Q: The target is a STAS domain-containing protein from Herbidospora: MNSITRDPGRELSDVAVPRQLSVRFLPVGAQTVVAVVDGELDLYTAPLLEATLLPLPAKGVRRIVVDARGLRFCDVCGFRSLSEINDMVAGHGSELVIARPNRGLRRIATLVQELYPAARSQPIRIQP

The starting binder is: MRRLTKAEEEELSDYLLEYLRRKIRRMPEEAIEEYAERMMRANLEPLGVSDETYRRFVERFKELAEEVLEER

Folding the sequences together gives this model.
Amino acid sequence: MNSITRDPGRELSDVAVPRQLSVRFLPVGAQTVVAVVDGELDLYTAPLLEATLLPLPAKGVRRIVVDARGLRFCDVCGFRSLSEINDMVAGHGSELVIARPNRGLRRIATLVQELYPAARSQPIRIQP
Amino acid sequence: MRRLTKAEEEELSDYLLEYLRRKIRRMPEEAIEEYAERMMRANLEPLGVSDETYRRFVERFKELAEEVLEER
């Protein structure tokens, strides 16, 4: 609501589309965090996930477990964002793994990783 | 790098359209076209789909949007 008025230069879809993703952290071990995600990962929510996870290596986090039990939807764009995050954190000495994916996320992950080998410079580990 | 099979195209289409149906039900009518265009481009371009595949997806979405708007 609002105390912030709509910016006239913003795209209509930027203000009309609900952004339904939340992330909370559970520290586990010395350099491991679990990122519990809830909601939907798509074009509009991926920036939140990126902003939340990319700073973690600089904070000393070396293993990021994305707990996807509450992730109700993930499309091609959403999974590519996860792949990009995976590549970037690996470049800083951290790893990312997805835990507890639903069937849709598993199918999107398989499809993207088979069709786009460049997105597999370090394939995301997905736990059963 | 391989291409989508027909079965994969249909599975992806059904998956994405079901999601889009849910999202546009609550969306202002004037935002639907822009939202759909962005979502389709963001999901289909990474897969390297042909222009024909893209057009078929757009046609299915337009039918879906008409159905959703009639339900309102």

A: The structures and binding effects described here all come from computation rather than experiment.

Q: The first variant is M39K. The binder's Met39, in helix 2, only grazes the target's Asp42, Leu43, Tyr44 and Asp75. Is predicted binding improved or worsened?

A: Neither; it performs on par. Lys39 forms salt bridges with both aspartates, but other contacts disappear, including binder Tyr19's hydrogen bond to Asp42, which may offset the gain. The starting design remains the baseline.

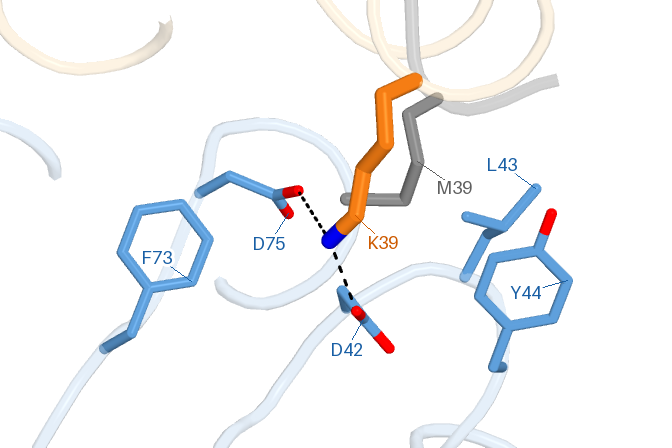
M39K beside target Asp42 and Asp75, with the old side chain gray, the new one orange and target residues blue. Dashes in these pictures mark polar contacts in a single prediction; the text goes by what most predictions agree on, which may be fewer bonds.

Q: Next, M39K comes with A36G, at a helix 2 alanine with no stable target contact. Does the pair affect binding?

A: It seems to: predicted binding improves, and both changes enter the baseline. Lys39 bridges the same aspartates and packs against target Leu43. Since M39K alone is neutral, A36G appears to make the difference, at least alongside lysine. Gly36 makes no lasting contact, so the reason is unclear.

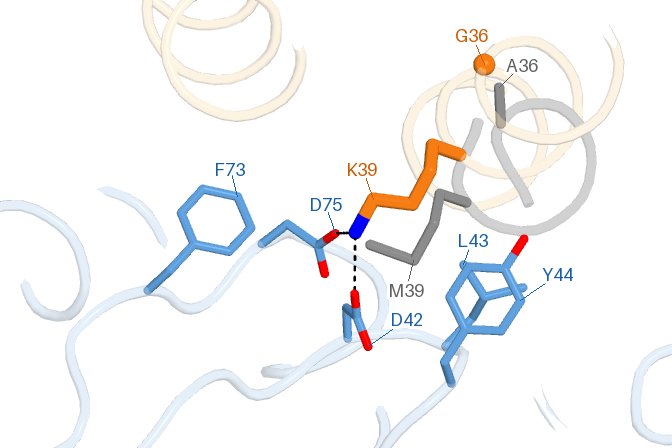
M39K and A36G, with target Asp42, Leu43 and Asp75.

Q: The binder's Glu63, in helix 3, lies away from the target. What does E63R do to affinity?

A: Raises it, in the prediction, so E63R is kept. Arg63 makes no contact either, though binder Glu8 now packs against target Leu111. The effect may be indirect, perhaps through charge on this acid-rich target.

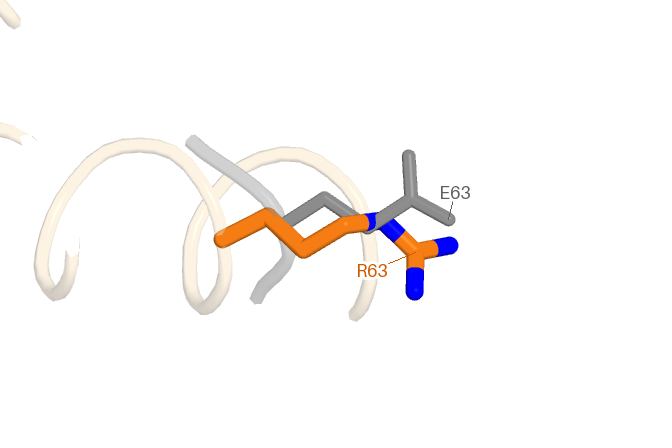
E63R, with no target residue near enough to draw.

Q: R25E changes a binder residue with no steady target contact, and L47M one that rests on target Val76 and Leu115. Plainly, do they help or harm?

A: They harm predicted binding and are dropped. Met47 additionally reaches target Leu111 and Val112, while binder Leu12 loses Leu111 and binder Ala42 loses target Leu43. Glu25 stays out of contact. This variant alone cannot separate the two changes.

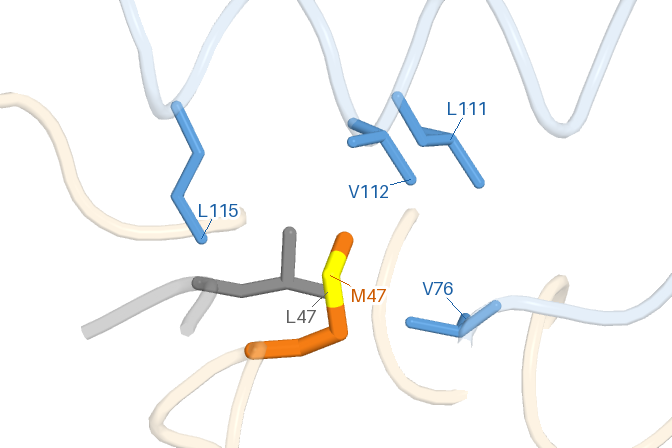
L47M among target Val76, Leu111, Val112 and Leu115.

Q: The binder's Lys39 pairs with target Asp42 and Asp75 and leans on Leu43. Is K39W an improvement or a regression?

A: A large predicted regression. Trp39 hydrogen-bonds to Asp75, but the salt bridges vanish and the binder shifts position. Since methionine does about as well as lysine here, the bulky, rigid ring is a likelier cause than the lost charge.

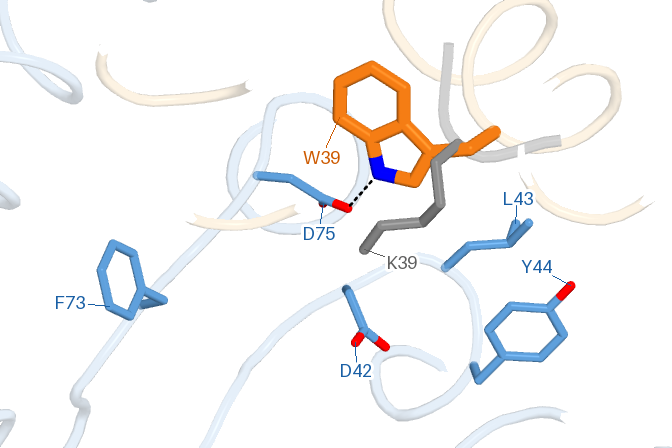
K39W near target Asp42, Leu43 and Asp75.

Q: The binder's Leu4, in its opening loop, packs against target Leu111 and Leu115, while its Arg26 has no regular partner. Do L4A and R26E together affect binding?

A: They seem to: modelled binding weakens. Ala4 retains only Leu115, and Glu26 stays clear of the target. Less coverage of the hydrophobic leucines could be responsible, but so could the charge reversal.

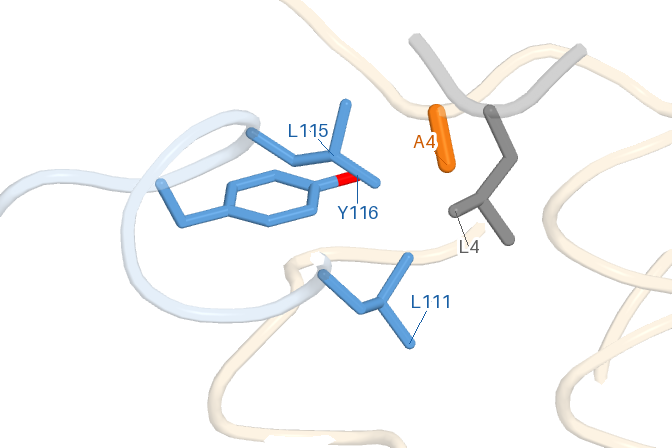
L4A beside target Leu111 and Leu115.

Q: The binder's Leu12, in helix 1, sits against target Val76 and Leu111, and its Arg38, in helix 2, brushes Leu43 and Tyr44. What do L12V and R38Y do to affinity?

A: Lower it sharply, as computed. Val12 scarcely reaches Leu111. Tyr38 hydrogen-bonds to target Asp42 and packs against Leu43 and Tyr44, but binder Ala42, Asn43 and Pro46 all lose contacts. Valine may underfill its site, or tyrosine may displace helix 2.

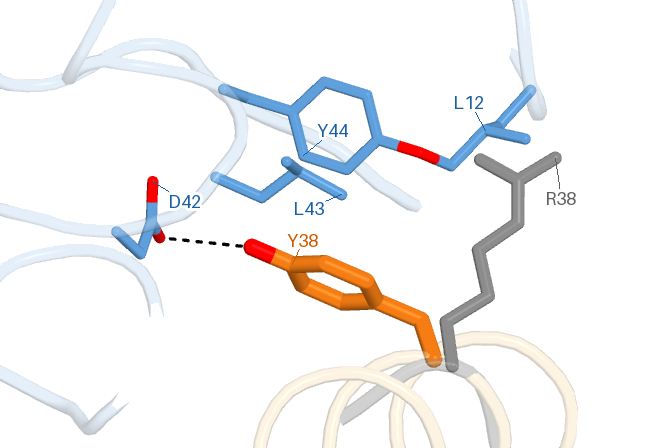
R38Y near target Asp42, Leu43 and Tyr44, with the old binder laid onto the new pose.

Q: Now L47M comes alone, replacing the leucine against target Val76 and Leu115. Does it help or harm?

A: Neither, really, in the prediction, and Leu47 stays. Met47 again extends to target Leu111 and Val112 while binder Leu12 loses Leu111, apparently trading one hydrophobic contact for another. That points to R25E as the liability in the earlier pair.

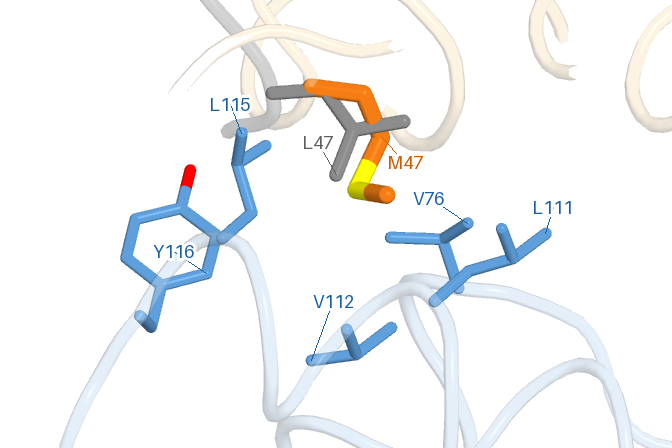
L47M with target Val76, Leu111, Val112 and Leu115.

Q: L4W replaces the binder leucine covering target Leu111 and Leu115, and M27L changes a loop residue without steady target contact. Improvement or regression?

A: A large regression in predicted binding. Trp4 touches Leu115 but not Leu111, and Leu27 gains no partner. Like alanine, tryptophan may fit the leucine pair poorly, though M27L could contribute.

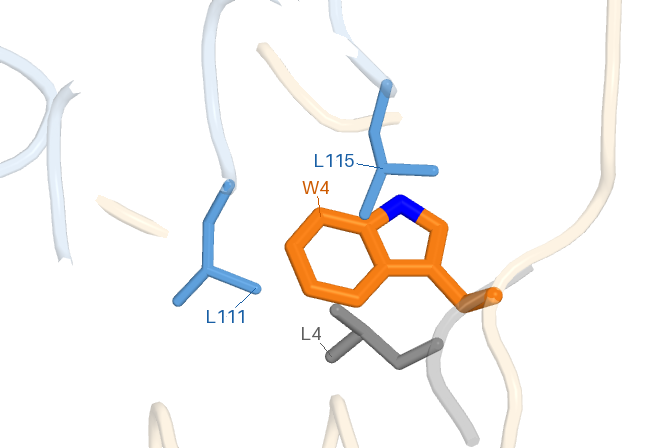
L4W beside target Leu111 and Leu115.

Q: The binder's Tyr19, in helix 1, hydrogen-bonds to target Glu40 and packs against it and Phe73. Does Y19F affect binding?

A: It doesn't appear to in the model, so the baseline stands. Phe19 gives up the hydrogen bond but keeps the packing, suggesting that the hydroxyl is dispensable.

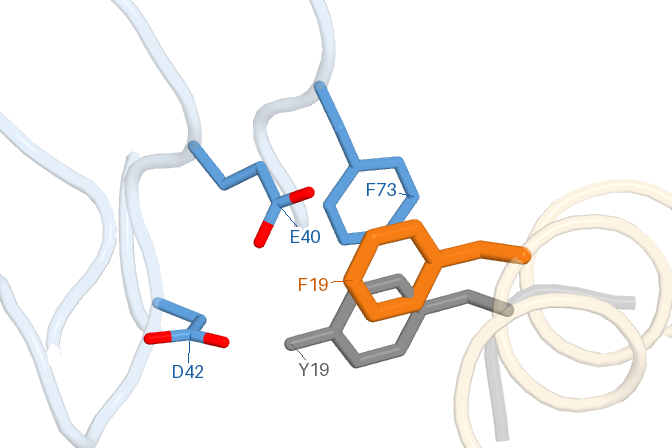
Y19F with target Glu40 and Phe73.

Q: A helical turn away, binder Tyr15 lies against target Phe73, Gly104 and Ile108 and hydrogen-bonds to the Cys74 backbone. What does Y15K do to affinity?

A: Lowers the predicted affinity. Lys15 loses those contacts and merely skims target Arg107. A flexible, charged chain probably cannot replace a broad ring on this largely nonpolar patch.

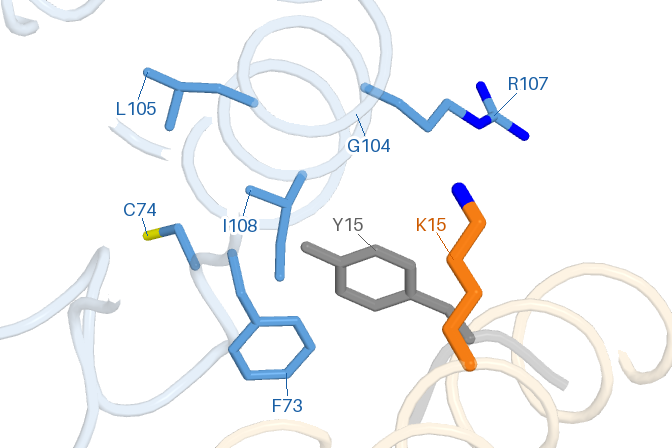
Y15K amid target Phe73, Cys74, Gly104, Arg107 and Ile108.

Q: R3E changes a binder loop residue that grazes target Leu115, and Y19L removes the ring against Glu40 and Phe73. Do they help or harm?

A: They harm predicted binding badly. Glu3 makes no stable contact, and Leu19 holds Phe73 but swaps Glu40 for target Asp75. Binder Tyr15 also loses Phe73, and binder Arg2 its salt bridge to target Glu114. The missing ring, the added negative charge or both may be responsible.

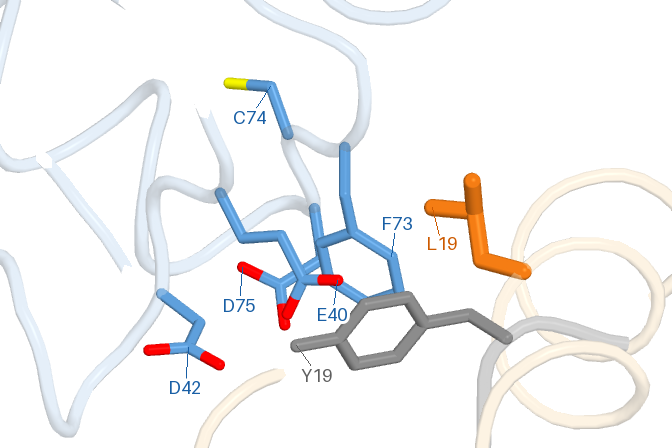
Y19L near target Glu40, Phe73 and Asp75.

Q: L47Y puts a ring where the binder's leucine meets target Val76 and Leu115. Is that an improvement or a regression?

A: A large computed regression. Tyr47 keeps both and adds target Tyr116, but binder Ala42 loses target Leu43 and Cys77, and binder Asn43 loses its hydrogen bond to the Cys77 backbone. The site accepts flexible methionine, whereas a rigid ring probably pries helix 2 away.

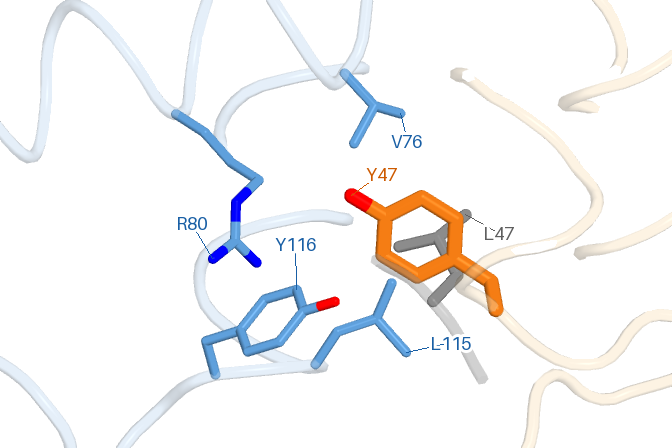
L47Y among target Val76, Leu115 and Tyr116.

Q: The binder's Arg2, in the opening loop, forms a salt bridge with target Glu114 and packs against Leu115. Does R2L affect binding?

A: It seems to: predicted binding weakens. Leu2 leaves both for target Tyr116, and that nonpolar contact apparently cannot replace the charge pairing and original packing.

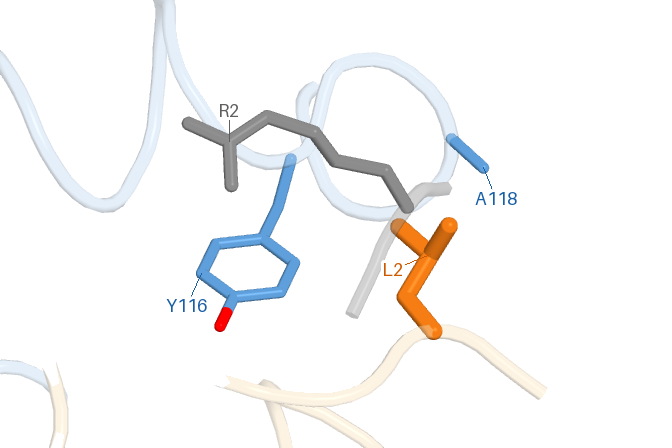
R2L near target Tyr116 and Ala118, with the old binder laid onto the new pose.

Q: The binder's Lys6, in helix 1, has no consistent target contact. What does K6R do to affinity?

A: Leaves it essentially unchanged in the prediction, and it is not adopted. Arg6 keeps the charge and likewise finds no partner.

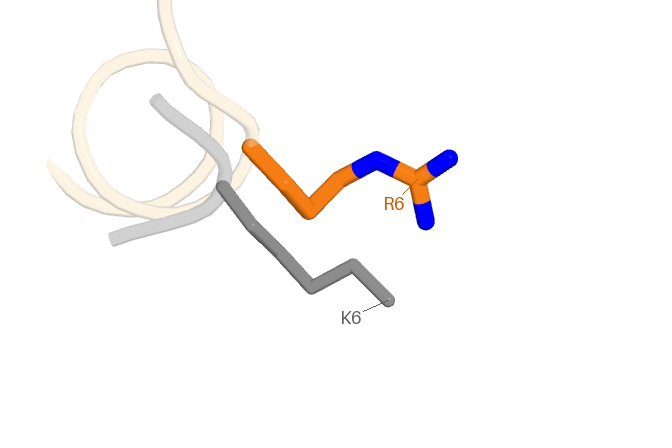
K6R, with no target residue close enough to show.

Q: L12F enlarges the binder residue against target Val76 and Leu111, while K39N removes the lysine bridging Asp42 and Asp75. Help or harm?

A: Neither, really, for predicted binding, so neither change is kept. Phe12 adds target Ile108, while Asn39 only lightly touches Leu43, Tyr44 and Asp75, and binder Tyr19 regains its hydrogen bond to Asp42. Gains may balance losses, or both changes may be neutral.

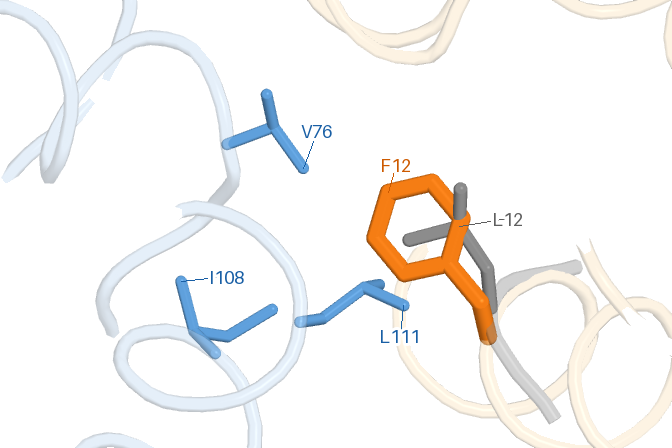
L12F against target Val76, Ile108 and Leu111.

Q: Which design is best overall?

A: The baseline carrying A36G, M39K and E63R, predicted to bind far better than the start, with a confidently modelled interface: MRRLTKAEEEELSDYLLEYLRRKIRRMPEEAIEEYGERKMRANLEPLGVSDETYRRFVERFKRLAEEVLEER

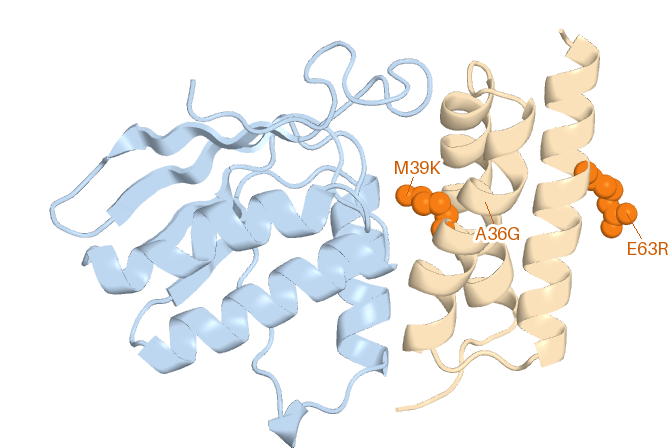
The final complex, with the target pale blue, the binder pale orange and side chains differing from the start as orange spheres.

Q: What does this target want from a binder?

A: The predictions favor well-fitted hydrophobic side chains over the target's Val76, Leu111 and Leu115, supplied by binder Leu4, Leu12 and Leu47, with methionine tolerated at 47. They favor aromatic rings against target Phe73: tyrosine at binder position 15, and tyrosine or phenylalanine at 19.

Around that core, binder Arg2 pairs with target Glu114, and Lys39 with Asp42 and Asp75, though the lysine alone brings no predicted gain. Binder Glu11 and Lys23 pair with target Arg107 and Glu40, and binder Asn43 hydrogen-bonds to Asp75 and the Val76 and Cys77 backbone, but no variant tests those three positions. Gly36 and Arg63 are favored without directly contacting the target.

The predictions argue against tryptophan at binder position 39, tyrosine at 47, lysine at 15 and leucine at 2. More tentatively, because these changes come only in pairs, they discourage replacing Leu4, shrinking Leu12, losing the ring at 19, placing tyrosine at 38 and turning arginines into glutamates.